# Designing a minibinder against a protein tyrosine phosphatase

The surface this binder covers is a patchwork of loops and short stretches of helix, where aromatic and aliphatic side chains lie among polar and charged ones. It belongs to a protein tyrosine phosphatase from Pseudomonadota, and the binder is a helical protein of 88 residues.

Target sequence: MESILFVCLGNICRSPTARVVFDHRLQQAGLELLTDSAGTTGYHVGAPPDARAVQAARSRGLDLSGERARQVAVEDFTRFEQIYVMDRSNLRVLQDMRPAHATARVDLLMSLVPDYGLEEVPDPYYGADDGFRQVLDMLETAADRLVESLVARPQP

Starting binder: QTFMERVKGMSEEEFEEYVRKLPLLERGRLVFKAHYYAVNGEEEKAFEVLDEIVEKGYTSALEQYRGIIDPDIKFMYELYERYLERKR

Modelled complex:
């Protein structure tokens, strides 16, 4: 696995946080992967992450301030080996966008942690304030599971 | 600044130049175009764009907005609901 794209609705809460969390964990493990994030809508293009997401990440030593929202592009389906979506609504939109020549796998992010008890990363934008902490906990768990699997390298 | 605030009062030429420069898929540009017309009082033209979205198979771009309370997104989903009611 050499490249991962994280996708949510607006690219201002869940997916930019996922990108920064995963990138941090991968770098700590000495793994060089291309990571990026994008949204299924264009309404936030150019926007920085939600201030609540920034603050919650900062409390964990993570810096989202450089992230900027963009919409998923057709090229993403060949540029990235793996696309992780946050929820089934994101999945449906990407399935409808998928070009015939696509090579990327598209999976729910929480498929990395099937024993977690939640299949989707909830959208914290509309929920209670602790929703951003919940999202971080889920994303950190998923990132640790991915790193564990990559460093465990299967024998031929 | 919301998308609605940005595009209210733009001429069609100004809006087309604005959208052409954005890194959007065709479905995203069409959603913005429908929104632009509706905000500027051209609901019939917005419905024509929604017809194109449906004809091209892009309806998931609107269906994803169900229940979203962001003002721009909520406006678009309500427009889409009116469109569907008219088509019944």
């Amino acid at each position: 696995m050499e490249s991962i794209l994280f996708v949510c609705l607006g690219n201002i809460c869940r997916s930019p946080t996922a990108r920064v969390v995963f990138d941090h964990r991968l770098q700590q493990a000495g793994l060089e992967l291309l990571t990026d994030s994008a949204g299924t809508t264009g309404y936030h293009v150019g926007a920085p992450p939600d201030a609540r997401a920034v603050q919650a990440a900062r409390s964990r030593g993570l810096d989202l301030s450089g992230e900027r929202a963009r919409q998923v592009a057709v090229e993403d389906f060949t540029r990235f080996e793996q696309i992780y979506v946050m929820d089934r609504s994101n999945l449906r939109v990407l399935q409808d966008m998928r070009p015939a020549h696509a090579t990327a796998r598209v999976d729910l992010l929480m498929s990395l942690v099937p024993d977690y008890g939640l299949e989707e990363v909830p959208d914290p934008y509309y929920g209670a304030d602790d929703g951003f902490r919940q999202v971080l906990d889920m994303l950190e768990t998923a990132a640790d599971r991915l790193v564990e699997s990559l460093v465990a390298r299967p024998q031929p | 600044q919301t998308f609605m605030e940005r595009v209210k009062g733009m001429s069609e030429e100004e809006f087309e130049e604005y959208v052409r420069k954005l890194p959007l898929l065709e479905r995203g540009r069409l959603v913005f175009k429908a929104h632009y017309y509706a905000v500027n009082g051209e609901e019939e033209k917005a419905f024509e764009v929604l017809d194109e979205i449906v004809e091209k198979g892009y309806t998931s771009a609107l269906e994803q907005y169900r229940g979203i309370i962001d003002p721009d997104i909520k406006f678009m989903y309500e427009l889409y609901e009116r469109y569907l009611e008219r088509k019944r």

All structures and outcomes here are computed predictions of the interface, not measurements. Every substitution is in the binder, and each variant is compared with the reference, the best design so far.

## 1. His35→Phe and Glu63→Leu

What happens when His35→Phe in helix 3 is paired with Glu63→Leu in helix 5?

Result: The variant is far less likely to bind, by the model, and has no reliable pose. In the reference, His35 packs against and hydrogen-bonds to target Tyr43, while Glu63 forms a salt bridge with target Arg92. Neither hydrophobic replacement can supply those polar bonds, so either could be responsible.

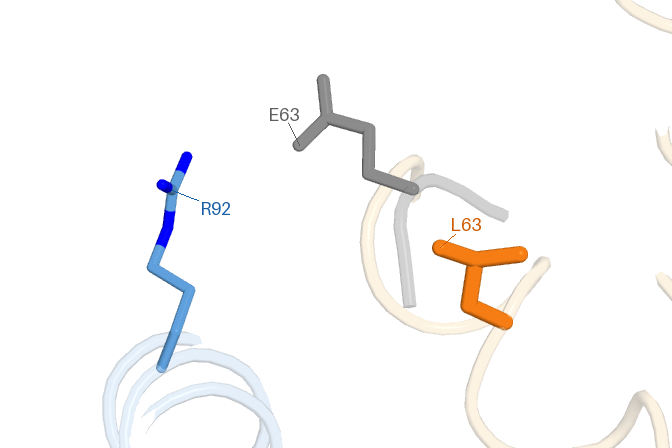
Glu63→Leu near target Arg92, with the variant laid onto the reference pose, the old side chain gray, the new one orange and target residues blue. Here and below, any dashes link polar atoms that lie close in one sampled model; the text goes by what most predictions agree on, which may be fewer bonds.

## 2. Gln64→Thr and Ile68→Val

How does the binder respond to Gln64→Thr in helix 5 and Ile68→Val in the following loop?

Result: Predicted affinity decreases sharply, and the binder's placement becomes uncertain. Gln64 normally hydrogen-bonds to target Thr40 and packs on target Leu9 and Val93; Ile68 touches target Leu9 and Tyr126. The shorter replacements may not reach these partners.

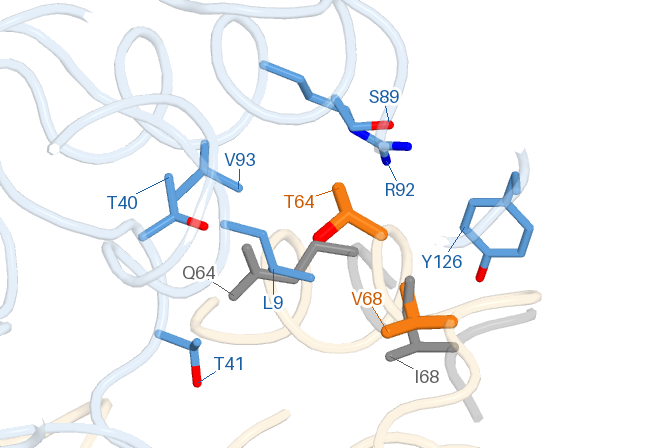
Gln64→Thr and Ile68→Val, with target Leu9, Thr40, Val93 and Tyr126.

## 3. Pro23→Arg and His35→Asp

What follows from Pro23→Arg in a loop, together with His35→Asp?

Result: Predicted affinity decreases. Pro23 rests on target Val45, whereas arginine finds no lasting partner. Asp35 keeps the hydrogen bond to target Tyr43 but loses the packing, and binder Val31 and Met76 also leave that ring. A hydrogen bond may be only part of what histidine offers.

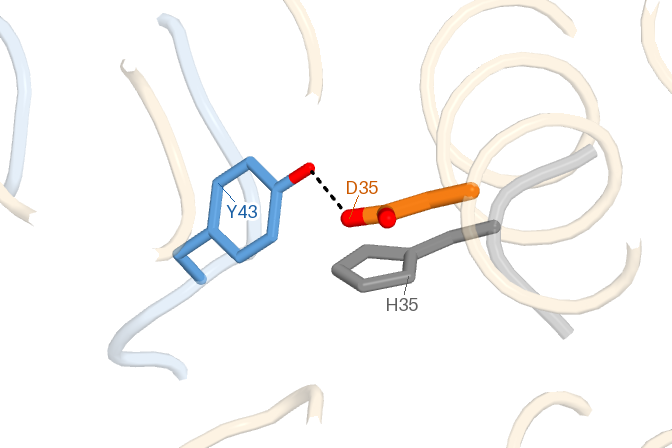
Histidine and aspartate at binder position 35, beside target Tyr43.

## 4. Phe32→Leu and Ile69→Gly

Consider Phe32→Leu in helix 3 and Ile69→Gly in the loop after helix 5: which way does the prediction move?

Result: The variant is more likely to bind, by the model, and becomes the reference. Leu32 keeps contact with target Tyr43 but gives up target Gly42. At position 69, packing on target Tyr126 gives way to a hydrogen bond from the binder's backbone, perhaps because glycine lets the loop bend more freely. The backbone of binder Leu25 also gains a hydrogen bond to target Gln71.

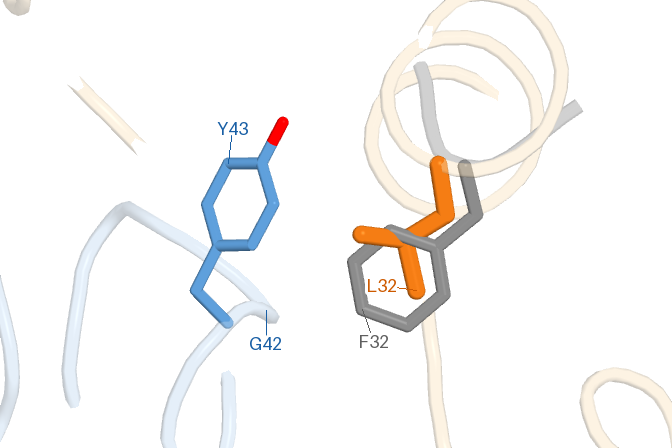
Phe32→Leu beside target Gly42 and Tyr43.

## 5. Phe3→Leu and Gly69→Ser

What do Phe3→Leu in helix 1 and Gly69→Ser do?

Result: This pair is less likely to bind, by the model. Leu3 still lies against target Tyr43, though with a smaller, nonaromatic surface. Ser69 touches target Tyr126 without the backbone hydrogen bond, suggesting that even a small side chain may disturb this loop.

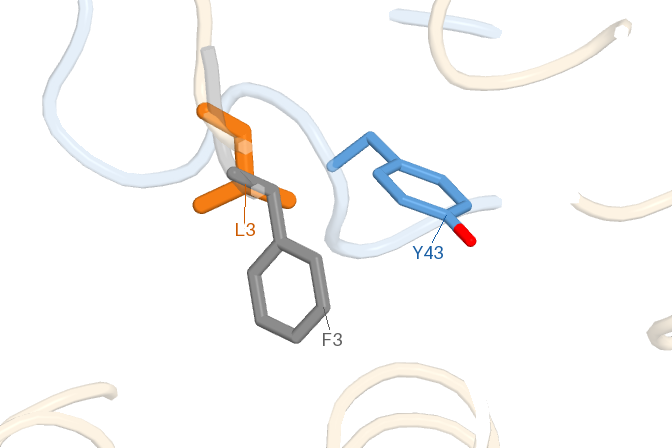
Phe3→Leu next to target Tyr43.

## 6. Gln64→Glu and Ile73→Met

How does the design fare with Gln64→Glu and, in helix 6, Ile73→Met?

Result: Predicted affinity increases, making this the new reference. Glu64 preserves glutamine's hydrogen bond to target Thr40 and its packing on target Leu9 and Val93. Where Ile73 touches only target Tyr43, the longer, flexible methionine also reaches target Leu9 and Thr41. Fuller packing is a plausible explanation, although the substitutions are not tested separately.

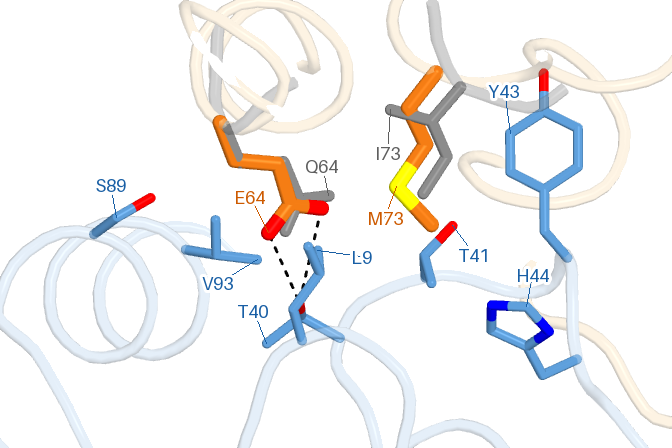
Gln64→Glu and Ile73→Met among target Leu9, Thr40, Thr41, Tyr43 and Val93.

## 7. Val31→Glu and Tyr65→Trp

What comes of Val31→Glu in helix 3 alongside Tyr65→Trp in helix 5?

Result: The variant is much less likely to bind, by the model. Val31 packs against target Tyr43, which the charged glutamate only grazes. Trp65 stays on target Thr41 and Tyr43 but loses tyrosine's hydrogen bond to Thr41. Both it and binder Ile68 lose touch with target Leu9, so the larger ring may fit poorly.

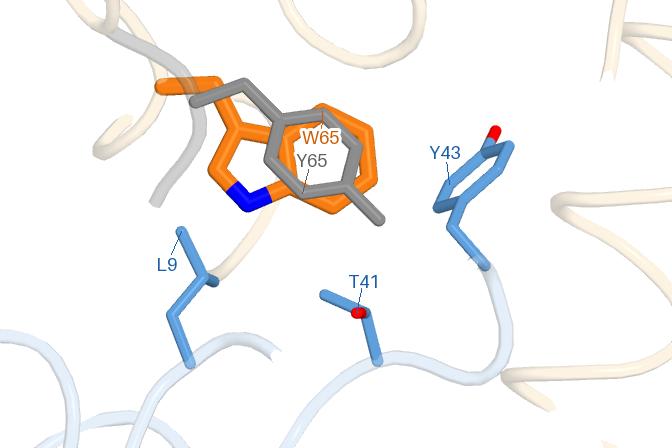
Tyr65→Trp with target Leu9, Thr41 and Tyr43.

## 8. Leu24→Tyr and Gly69→Trp

What if the loops carry Leu24→Tyr and Gly69→Trp?

Result: There is a large decrease in predicted affinity. Tyr24 keeps leucine's contact with target Gly42, adds a hydrogen bond to its backbone and trades target Gln71 for Val45. Trp69 packs on target Tyr126. However, the backbone hydrogen bonds from binder positions 25 and 69 both disappear, and the new contacts apparently cannot compensate.

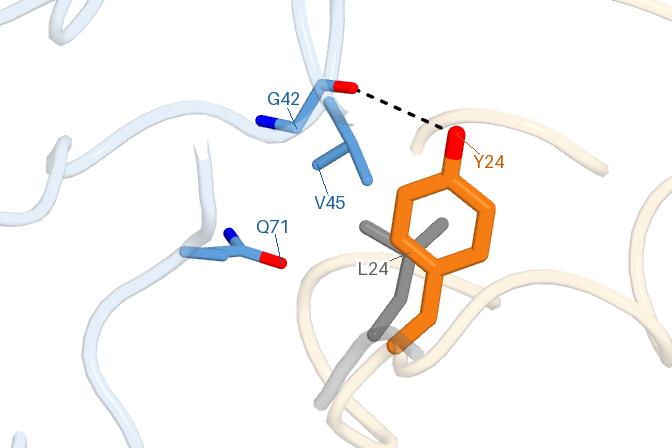
Leu24→Tyr near target Gly42, Val45 and Gln71.

## 9. Leu24→Met and Leu25→Met

What is the effect of the neighboring substitutions Leu24→Met and Leu25→Met?

Result: Predicted affinity is essentially unchanged, and the reference stays. Met24 keeps leucine's contacts with target Gly42 and Gln71. Met25 remains on target Met97 and adds target Ala73, but loses the backbone bond to Gln71. This loop seems to tolerate hydrophobic side chains of similar size.

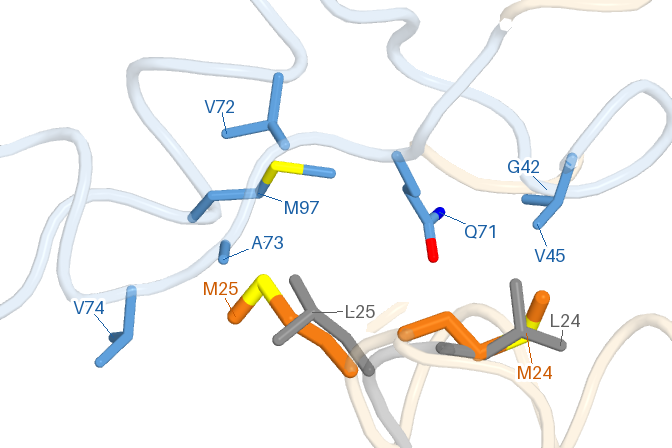
Leu24→Met and Leu25→Met, with target Gly42, Gln71, Ala73 and Met97.

## 10. Leu24→Glu and Val31→Gln

Where do Leu24→Glu and Val31→Gln leave the design?

Result: It is less likely to bind, by the model. Packing fades to glancing contact: Glu24 brushes target Arg70 and Gln71, and Gln31 brushes target Thr41 and Tyr43. Binder Leu25 loses its backbone bond, while binder Glu64 approaches the like-charged target Asp87. New contacts from binder Ser60 and Glu64, to target Arg92 and Ser89 respectively, appear not to offset this.

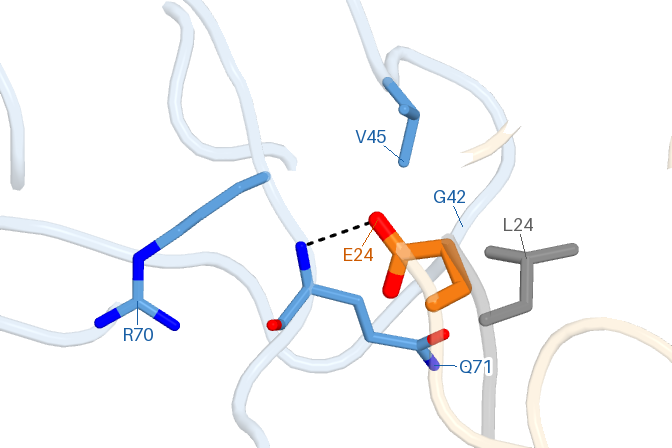
Leu24→Glu near target Gly42, Arg70 and Gln71.

## 11. Ser60→Tyr and Met76→Pro

How do Ser60→Tyr in helix 5 and Met76→Pro in helix 6 play out?

Result: Predicted affinity decreases greatly, with no dependable pose. In the reference, Ser60 sits against target Val93 and hydrogen-bonds to target Asp96, while Met76 only skims target Tyr43. A rigid ring could crowd the first site, and proline, lacking a backbone NH, could distort helix 6.

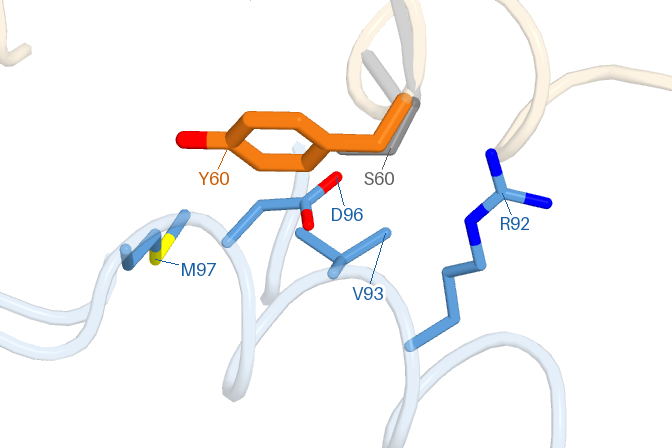
Ser60→Tyr near target Arg92, Val93 and Asp96, with the variant laid onto the reference pose.

## 12. Arg27→Gln and Leu32→Phe

What happens in helix 3 with Arg27→Gln and Leu32→Phe, which restores the starting residue?

Result: By the model, the variant is more likely to bind, and it takes over as the reference. Gln27 keeps arginine's packing on target Met97, and its amide adds a hydrogen bond to target Gln71. Phe32 again covers target Gly42 as well as Tyr43. Binder Leu25 gains target Val72 and Val74, and binder Ser60 gains target Arg92. This suggests that the gain in variant 4 owes more to Gly69 than to Leu32.

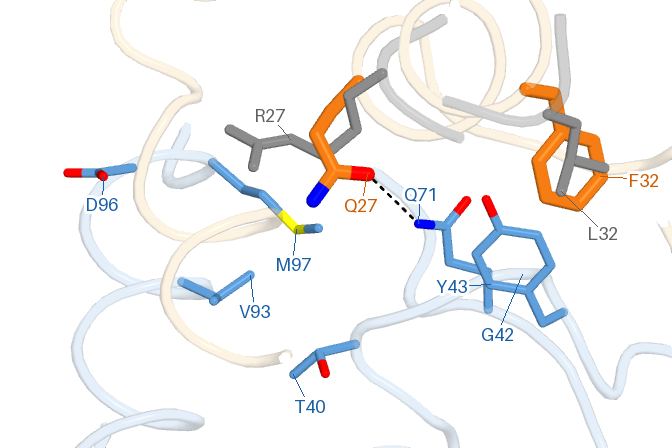
Arg27→Gln and Leu32→Phe, with target Gly42, Tyr43, Gln71 and Met97.

## 13. Gln27→Tyr and Asp72→Ile

What does the model make of Gln27→Tyr with Asp72→Ile in helix 6?

Result: Predicted affinity decreases steeply. Tyr27 packs on target Val93 and Met97 but drops the hydrogen bond to target Gln71. Binder Leu25 loses its own bond to Gln71 and its contact with target Val72. Ile72 touches target Tyr43 just as aspartate does, and binder Glu64 moves away from target Asp87, so the clearest losses lie around Gln71.

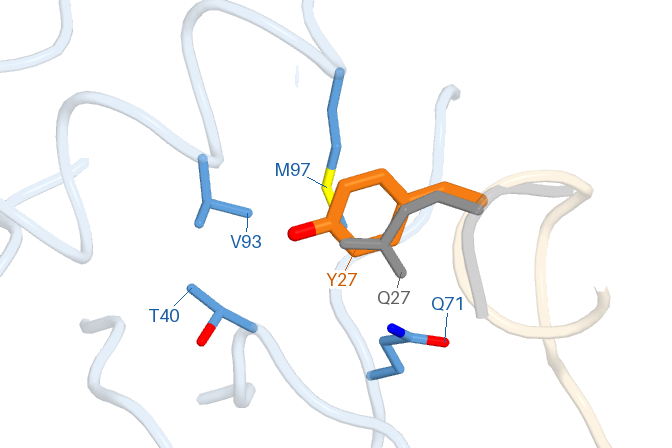
Gln27→Tyr among target Gln71, Val93 and Met97.

## 14. His35→Met and Ile68→Lys

How does the binder take His35→Met combined with Ile68→Lys?

Result: It is far less likely to bind, by the model, and cannot be placed with confidence. Methionine lacks histidine's ring and is unlikely to replace its hydrogen bond to target Tyr43. Lysine brings a charge to where Ile68 meets the hydrophobic target Leu9. Either mismatch could matter.

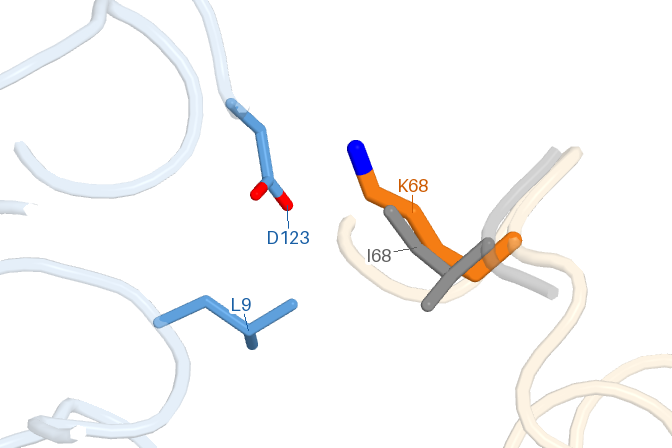
Ile68→Lys near target Leu9 and Asp123.

## 15. Ser60→Glu and Glu64→Gln

What changes when helix 5 carries Ser60→Glu and Glu64→Gln?

Result: The variant is about as likely to bind, by the model, so the reference is kept. Glu60 adds a salt bridge to target Arg92 and now bonds to target Asp96 through its backbone. Gln64 keeps the bond to target Thr40 and removes the like-charge pairing with target Asp87, but loses a hydrogen bond to target Asn90 and packing on target Ser89. Gains and losses may cancel.

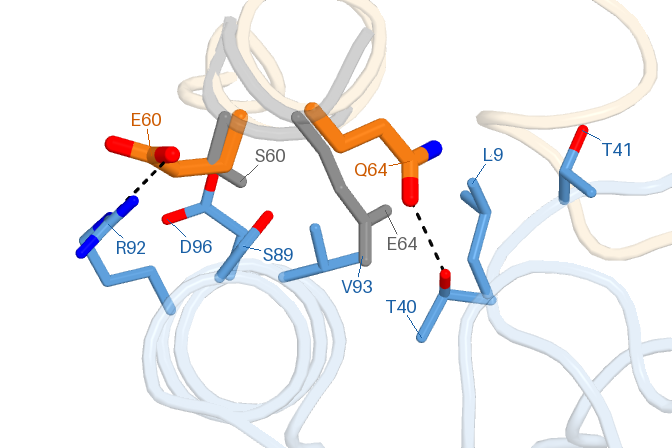
Ser60→Glu and Glu64→Gln, with target Thr40, Ser89, Arg92 and Asp96.

## 16. Phe3→Leu and Met76→Tyr

What is the outcome of Phe3→Leu paired with Met76→Tyr?

Result: A large decrease in predicted affinity comes with an unreliable pose. In the reference, Phe3 packs on target Tyr43 and Met76 lies at its fringe. Leu3 retains that contact in variant 5, so bulky Tyr76 may add a problem here, but no trustworthy contacts show how.

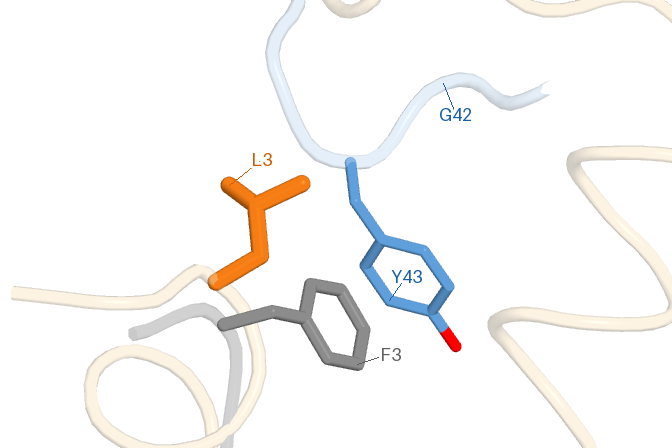
Phe3→Leu near target Gly42 and Tyr43, with the variant laid onto the reference pose.

## 17. Phe32→Ile and Glu63→Gln

How does the prediction respond to Phe32→Ile and Glu63→Gln?

Result: The variant is much less likely to bind, by the model. Ile32 keeps target Tyr43 but loses target Gly42. Neutral Gln63 cannot form the salt bridge to target Arg92 and makes no stable contact. Because Leu32 also misses Gly42 yet is tolerated, the lost charge is a likely contributor, though isoleucine's branching may matter too.

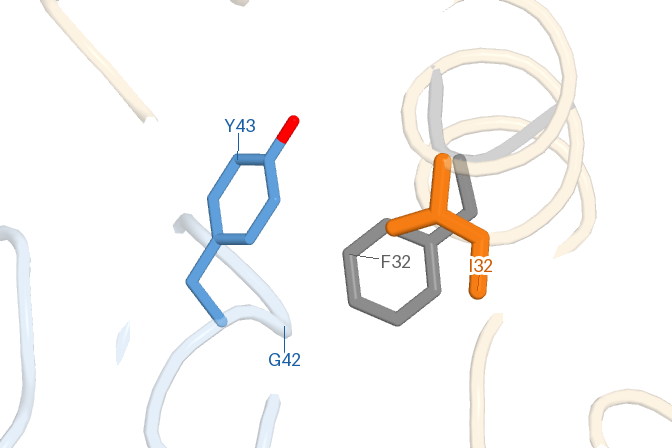
Phe32→Ile beside target Gly42 and Tyr43.

## What this target wants from a binder

The best design is variant 12, which carries Arg27→Gln, Gln64→Glu, Ile69→Gly and Ile73→Met. Its interface is modelled with confidence, and its predicted affinity is far above that of the start.

Final binder: QTFMERVKGMSEEEFEEYVRKLPLLEQGRLVFKAHYYAVNGEEEKAFEVLDEIVEKGYTSALEEYRGIGDPDMKFMYELYERYLERKR

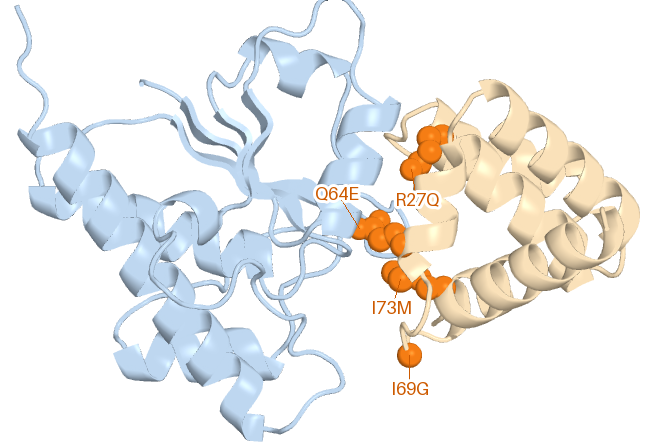
The final complex, with the target pale blue, the binder pale orange and side chains that differ from the start as orange spheres.

Since substitutions come in pairs, preferences at single positions remain inferences. The predictions favor enclosing target Tyr43 with aromatic and hydrophobic side chains: binder Phe3, Val31, Phe32 and Met73. Binder His35 and Tyr65 combine that packing with hydrogen bonds, to target Tyr43 and Thr41 respectively, while binder Ile68 and Met73 cover target Leu9.

Around target Gln71 and Met97, they favor leucine or methionine at binder positions 24 and 25, and glutamine at 27. In helix 5, they favor glutamate at 63 for target Arg92, glutamate or glutamine at 64 to reach target Thr40, and serine or glutamate at 60. Glycine is preferred at 69, where the binder's backbone bonds to target Tyr126.

The predictions argue against replacing His35, neutralizing Glu63, shortening positions 64 and 68 together, or putting polar side chains at 31 or charges at 24 and 68. They also disfavor proline in helix 6 and new bulky rings at 24, 27, 60, 65, 69 and 76, even where a ring makes fresh contacts.